Mutations in a nanobody designed against a bacterial plasmid stabilization system protein

Target sequence: MYKIEVTKAFQEDIGRLDRKVARLVLDKAEWIAEHPEAARFPLRHMPEDLRGLHKYRAGDYRMFFWIAHERQHMVLYRVLHRSEAYRQLGL

Starting nanobody sequence: QVQLQESGGGLVQAGGSLRLSCAASGSISSFFLTTWYRQAPGKQREWVATMYPLNITTYASSVEGRFTLSRDNAKNTVYLQMNSLKPEDTAVYYCNLERGRRNYWGQGTQVTVSS

Here is the predicted structure of the unmutated complex.
């Protein structure tokens, strides 16, 4: 199982979610950490500052993260409603 | 292909400082993750620190507070500033570039900390 690390931005995002949504997001993160092969391809055409970023669906929300396969870690960056993801990240 | 060069190693007294550089050349114009590892003789290679995009950094507990990662995007170079060095920090330091599932390693730079 990959070790999960979180950024300050993710902590702020998840703190705004209702408890059920936050649980769903964290369950998905744990599942990816147990099945890292599921994070096959990063998002295409990202700005340089967001290169390698992965997206995963959690209901109406999208979880964004980087995955470091060599040291078996993942870093949770943001969790945004699908409508906000385009506005804030150009996704 | 990509060529990766570590530099900045050397001999320093305990309490001193060194700055290591990890510079990429060749076909890679950018990379996702830069990680420093170190290996002392007879020991397993150990993780030191990782830089993610947006200057997000993580450190091994043994170096946190003493080592700092930084990046110069114009030079496509990541630096490891090592302060308050201890004899236990003596090792060959390796830079690893991870892009997707591809990994690139340099040949290492020796850091020797004398008491």
């Amino acid at each position: 199982m990959y070790k999960i690390e979180v950024t300050k931005a993710f902590q702020e995002d998840i703190g705004r979610l209702d408890r059920k949504v936050a649980r769903l997001v964290l369950d998905k993160a744990e599942w990816i950490a147990e099945h890292p092969e599921a994070a096959r391809f990063p998002l295409r055409h990202m700005p340089e500052d967001l290169r390698g970023l992965h997206k995963y669906r959690a209901g109406d929300y999208r979880m964004f993260f980087w995955i470091a396969h060599e040291r078996q870690h993942m870093v949770l960056y943001r969790v945004l409603h699908r409508s906000e993801a385009y506005r804030q990240l150009g996704l | 292909q990509v060529q990766l060069q570590e530099s900045g190693g050397g001999l320093v007294q305990a309490g001193g400082s060194l700055r290591l550089s990890c510079a990429a050349s060749g076909s890679i114009s950018s990379f996702f993750l830069t990680t420093w590892y170190r290996q002392a003789p007879g020991k397993q290679r150990e993780w030191v620190a990782t830089m993610y995009p947006l200057n997000i950094t993580t450190y091994a507990s043994s170096v946190e507070g003493r080592f700092t990662l930084s990046r110069d995007n114009a030079k496509n170079t990541v630096y490891l500033q090592m302060n308050s060095l201890k004899p236990e920090d003596t090792a060959v330091y390796y830079c690893n570039l991870e892009r997707g599932r591809r990994n690139y390693w340099g040949q290492g730079t020796q850091v020797t900390v004398s008491s």

The site combines a strand surface of the target (Glu5, Trp66, Ala68, Val75, Tyr77) with two charged loops, Glu48 to Arg51 and His69 to Arg71. In the starting nanobody, CDR1 meets the first loop, CDR2 covers the strands and CDR3 meets the second loop. Numbering is sequential along each chain and follows no antibody scheme. All structures and binding outcomes are computed, and none is measured.

The first mutant has tryptophan in place of Pro53 and tyrosine in place of Glu98, and the predicted result is a large loss of binding. Pro53 originally rests on target Trp66, and Glu98 hydrogen-bonds to the backbone of target His69 and Glu70. The mutant cannot be placed reliably, so crowding by the two rings is only a possible cause. The starting design remains the current lead.

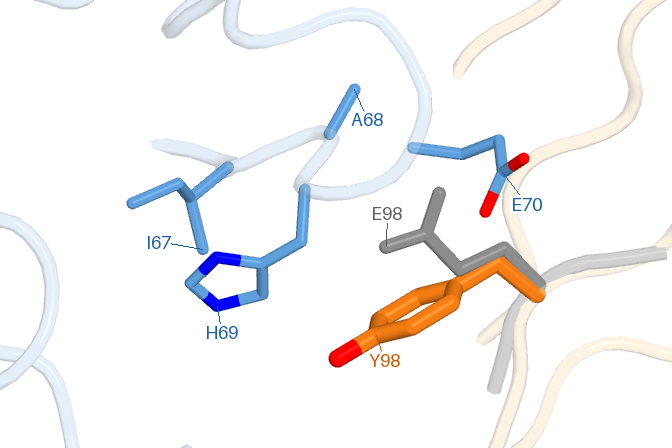
Tyrosine (orange) in place of Glu98 (gray), laid onto the earlier pose, with target Ile67 to Glu70 (blue). The close-ups each come from a single predicted structure, whose polar contacts are dashed; some don't hold up in repeat predictions, and the text doesn't count them.

Tyrosine in place of Phe32, leucine in place of Pro53, threonine in place of Asn96 and proline in place of Arg101 are together predicted to be very harmful. In the lead, Phe32, Pro53 and Arg101 touch target Arg51, Trp66 and His69, respectively. No dependable complex emerges to show which mutation matters, although proline could distort CDR3.

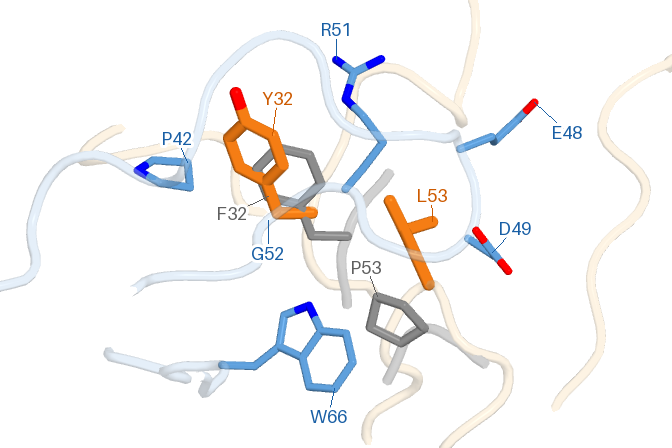
Leucine in place of Pro53 and tyrosine in place of Phe32, with target Arg51, Gly52 and Trp66.

With histidine in place of Phe31 and alanine in place of Leu54, the nanobody is expected to be a far better binder. Phe31 has no stable contact, whereas His31 hydrogen-bonds to target Arg51. Ala54 trades leucine's packing on target Asp49, Leu50, Trp66 and Tyr77 for a backbone-to-backbone hydrogen bond with Asp49, perhaps because a small side chain lets the main chains approach. Binder Phe32 loses its contacts, but both mutations are carried forward.

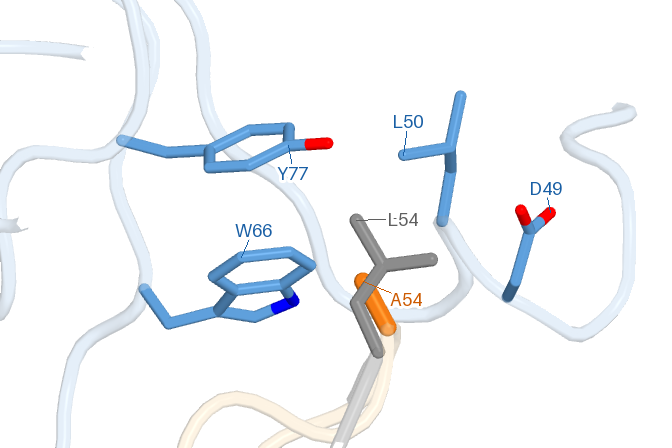
Alanine in place of Leu54, with target Asp49, Leu50, Trp66 and Tyr77.

Set against the current lead, a mutant with methionine in place of both Leu33 and Tyr52 has inferior predicted binding. Met33 still touches target Ala68. Met52 keeps contact with target Trp66 and Val75 but lacks tyrosine's hydrogen bond to target Arg71, and binder Thr58 loses its bond to that arginine too. Hydrophobic packing alone seems not to replace the tyrosine.

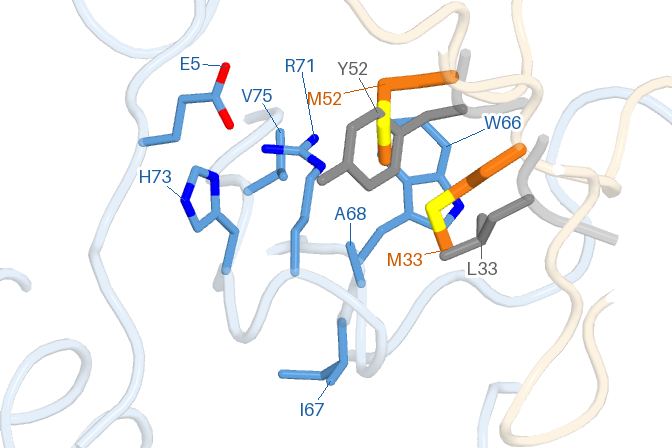
Methionine in place of Tyr52 and Leu33, with target Trp66, Ala68, Arg71 and Val75.

Should the lead take aspartate in place of Ser30, histidine in place of Leu33, tyrosine in place of Glu98 and threonine in place of Gly100, the target is expected to be held far more weakly. His33 gains a hydrogen bond to target Glu70, but Tyr98 drops the bonds to the target backbone, and binder Asn103 loses its bond to Glu70. A loosened CDR3 plausibly outweighs the new contact.

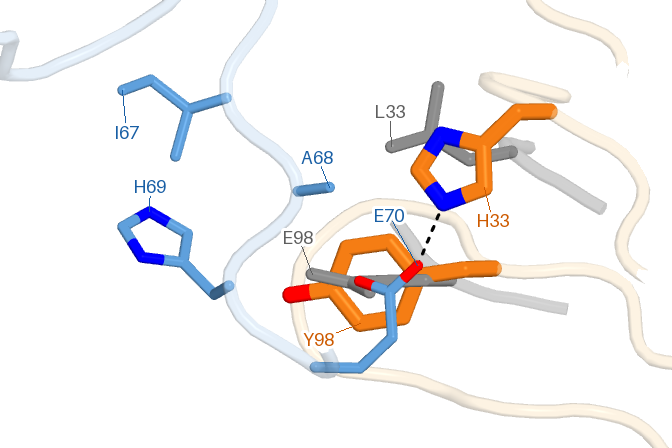
Tyrosine in place of Glu98 and histidine in place of Leu33, with target Ile67 to Glu70.

With arginine in place of Tyr52, alanine in place of Pro53, valine in place of Ile56 and glycine in place of Asn103, modelled binding deteriorates sharply. The nanobody sits differently: Arg52 forms a salt bridge with target Asp49 and reaches the target's C-terminus, while Ala53 and Gly103 make no lasting contact. The salt bridge apparently cannot make up for the lost packing on the strands.

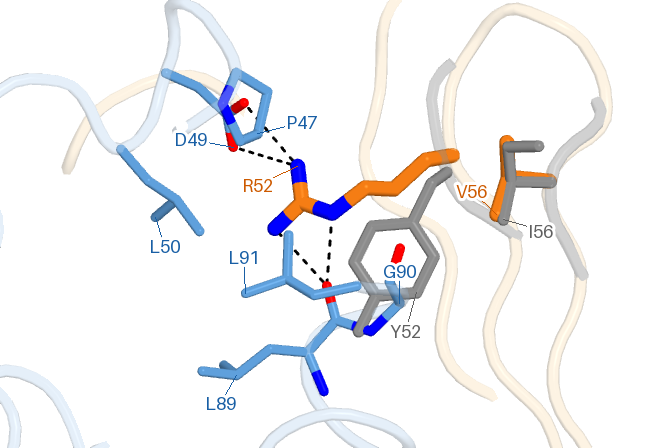
Arginine in place of Tyr52 and valine in place of Ile56, with the old binder laid onto the new pose beside target Asp49 and Leu89 to Leu91.

For glutamate in place of Tyr52 and alanine in place of Thr58, the prediction is a large loss. Both original side chains hydrogen-bond to target Arg71, and the tyrosine also covers target Trp66 and Val75. The mutant has no reliable pose, but a carboxylate would plausibly be ill suited to this nonpolar patch near target Glu5.

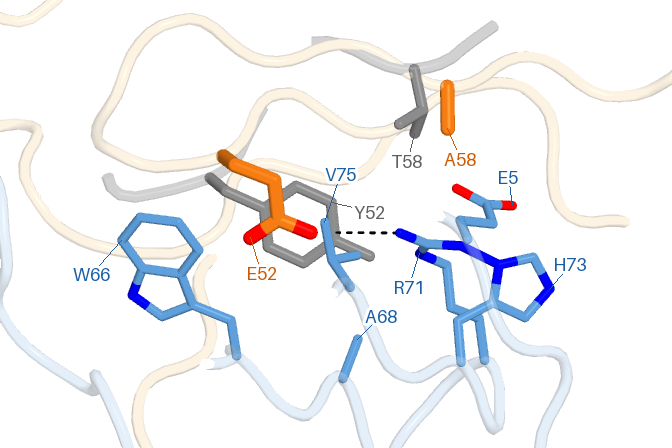
Glutamate in place of Tyr52 and alanine in place of Thr58, with target Glu5, Trp66, Arg71 and Val75.

Tryptophan in place of Leu33, with glutamine in place of Arg101, is computed to be very harmful to binding. Trp33 reaches target Trp66 as well as Ala68, but the nanobody shifts, its Tyr52 and Pro53 leave Trp66, and its Ala54 loses the backbone bond. Gln101 gives up the contact with target His69. The bulky indole may be pushing CDR2 aside.

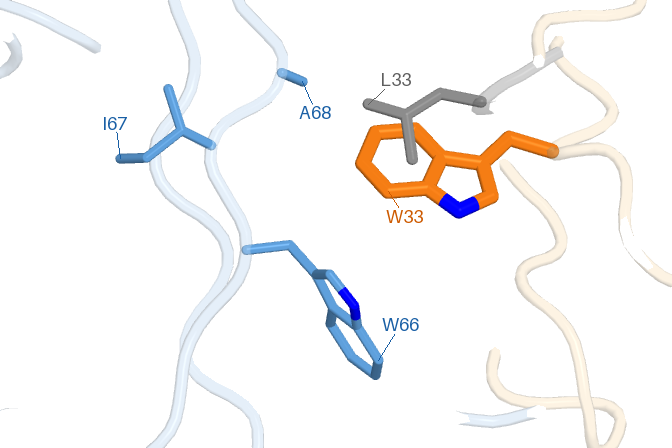
Tryptophan in place of Leu33, with target Trp66, Ile67 and Ala68.

Isoleucine in place of Leu33, glutamine in place of Pro53, tyrosine in place of Arg101 and serine in place of Asn103 are predicted to give a better binder. Gln53 keeps proline's contact with target Trp66 and adds hydrogen bonds to the backbone of target Glu48 and Arg51, while Tyr101 adds one to target His69. Ile33 and Ser103 preserve the earlier contacts. The added bonds may offset two lost by binder Ala54 and Thr58, and this mutant becomes the current lead.

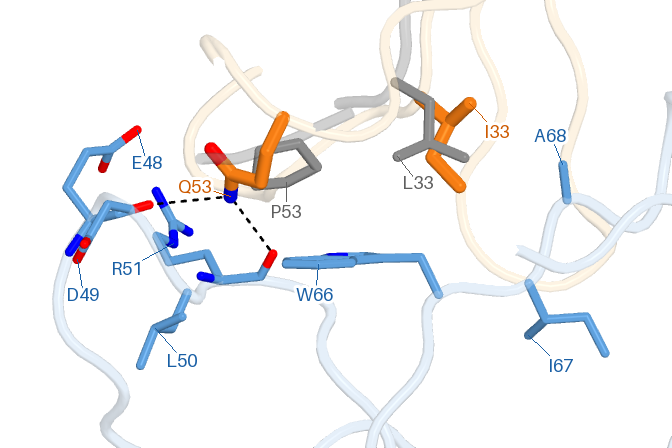
Glutamine in place of Pro53 and isoleucine in place of Leu33, with target Glu48 to Arg51, Trp66 and Ala68.

Compared with this lead, a mutant with glutamine in place of Glu98 and leucine in place of Gly100 shows inferior computed binding. Gln98 still bonds to the backbone of target His69 and Glu70 but exchanges Arg71 for Ile67, and Leu100 reaches target Pro42. Binder Gln53 loses its bond to target Glu48. A carboxylate may suit the backbone of the His69 loop better than an amide, though the loss of glycine's flexibility could also matter.

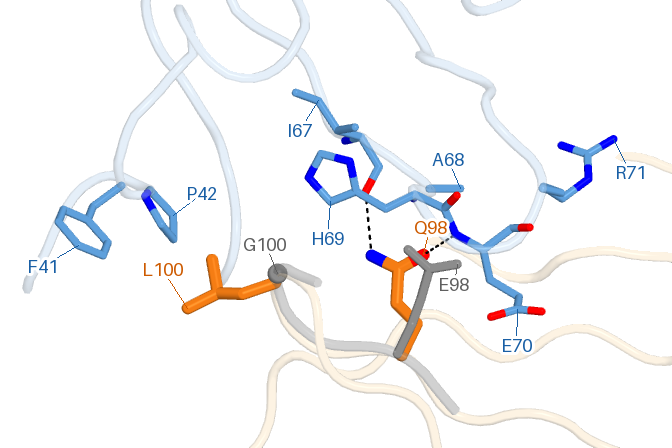
Glutamine in place of Glu98 and leucine in place of Gly100, with target Pro42 and Ile67 to Arg71.

If lysine in place of Ile28 and isoleucine in place of Ser29 are adopted, the target is predicted to be held more tightly. Lys28 only grazes target Glu48, and position 29 loses its backbone bond to target Arg51. However, binder Ser30 and His31 both gain hydrogen bonds to Glu48, so the benefit may come indirectly from a resettled CDR1. Both mutations are kept.

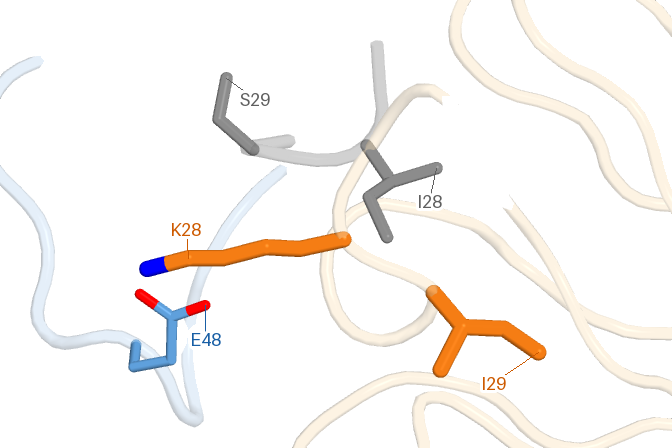
Lysine in place of Ile28 and isoleucine in place of Ser29, with the old binder laid onto the new pose beside target Glu48.

With tyrosine in place of Ile33 and methionine in place of Ile56, predicted binding falls far below that of the current lead. Tyr33 extends from target Ala68 to Trp66 and Ile67, while Met56 trades target Trp66 and Tyr77 for Val75. Binder Tyr52, Gln53 and Glu98 each lose a hydrogen bond, suggesting that the new contacts come at their neighbours' expense.

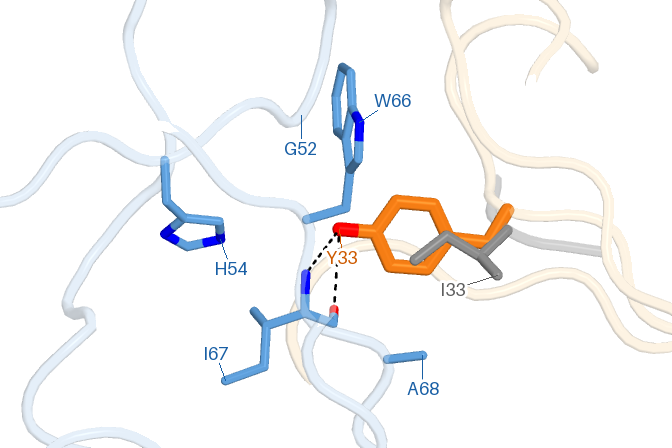
Tyrosine in place of Ile33, with target Trp66, Ile67 and Ala68.

The computed result for aspartate in place of Thr35 and tryptophan in place of Thr50 is a large loss. Thr50 lies against target Arg71, which Thr35 only brushes. An acid and an aromatic ring can each favor arginine, yet no trustworthy pose results, possibly because there is too little room.

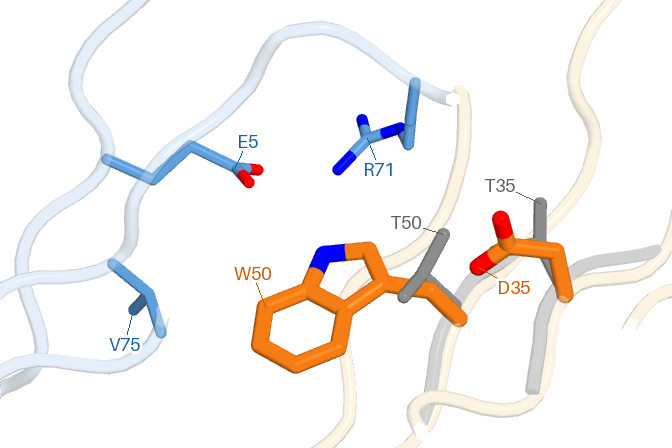
Tryptophan in place of Thr50 and aspartate in place of Thr35, laid onto the earlier pose, with target Glu5, Arg71 and Val75.

Glutamine in place of His31, with asparagine in place of Tyr101, is predicted to harm binding. Gln31 still touches target Arg51 but lacks histidine's hydrogen bonds to it and to Glu48, and Asn101 no longer rests on target His69. The two rings seem to fit these loops better than the amides do.

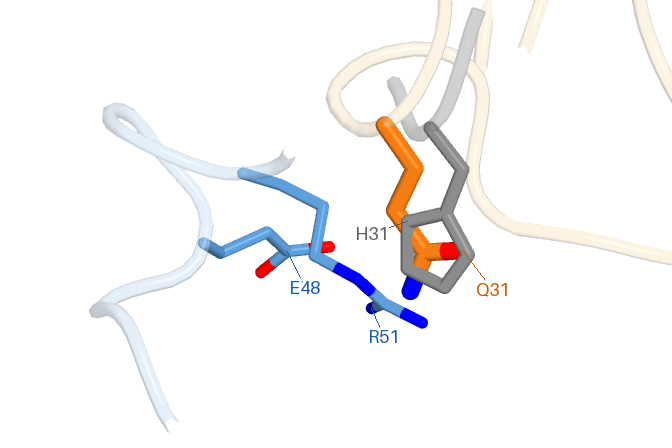
Glutamine in place of His31, with target Glu48 and Arg51.

Glycine in place of Ser30 and lysine in place of Gln53 are expected to make a far worse binder. Gly30 lacks serine's hydrogen bond to target Glu48. Lys53 bonds to the backbone of target Glu48 and Arg51 but loses glutamine's hydrogen bond to target Trp66. These modest changes do not fully explain so large a drop.

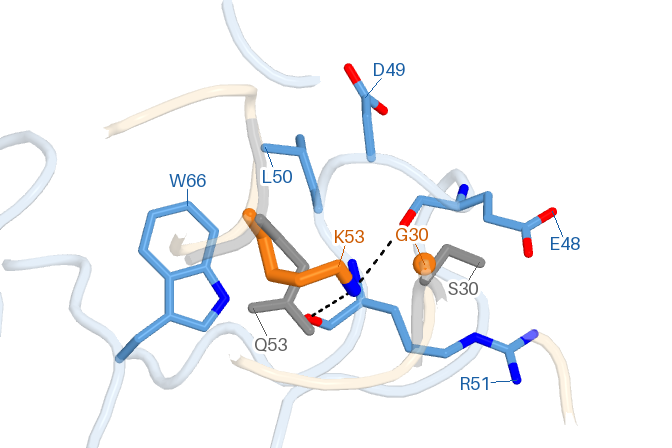
Lysine in place of Gln53 and glycine in place of Ser30, with target Glu48 to Arg51 and Trp66.

Against the current lead, a mutant with aspartate in place of Ile33 and histidine in place of Ile56 has far inferior predicted binding. Ile33 covers target Ala68, and Ile56 covers target Thr7, Trp66 and Tyr77. The mutant's placement is uncertain, but burying polar groups on this largely nonpolar surface is a likely cost.

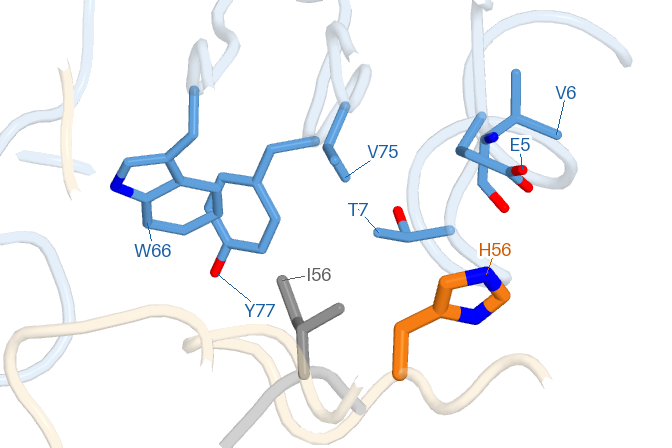
Histidine in place of Ile56, with target Thr7, Trp66, Val75 and Tyr77.

The best design overall carries Lys28, Ile29, His31, Ile33, Gln53, Ala54, Tyr101 and Ser103. It is predicted to bind far better than the starting nanobody, and its interface is modelled with confidence.

Final sequence: QVQLQESGGGLVQAGGSLRLSCAASGSKISHFITTWYRQAPGKQREWVATMYQANITTYASSVEGRFTLSRDNAKNTVYLQMNSLKPEDTAVYYCNLERGYRSYWGQGTQVTVSS

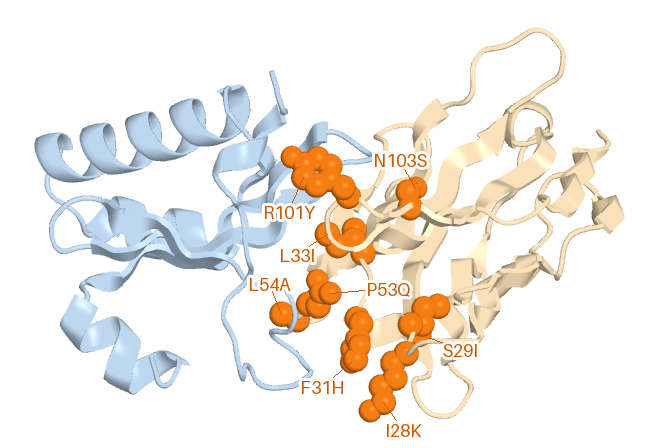
The final complex, with the target pale blue, the nanobody pale orange and the side chains that differ from the start as orange spheres.

Because every mutant combines mutations, preferences at single positions are inferences. On the target's strands, the predictions favor tyrosine at binder position 52, which covers target Trp66 and Val75 and hydrogen-bonds to Glu5 and Arg71. They also favor medium-sized aliphatic side chains at 33 and 56, and threonines at 50 and 58. Facing the target's Glu48 to Arg51 loop, they favor hydrogen-bonding serine, histidine and glutamine at 30, 31 and 53, with a small residue at 54. Facing the His69 to Arg71 loop, they favor glutamate at 98 to engage the backbone, tyrosine at 101 and a small polar residue at 103. They disfavor rings or charge at 33, bulk at 50, large hydrophobic residues or lysine at 53, and the tested replacements of Tyr52, Ile56 and Glu98, even where the new side chain makes contacts of its own.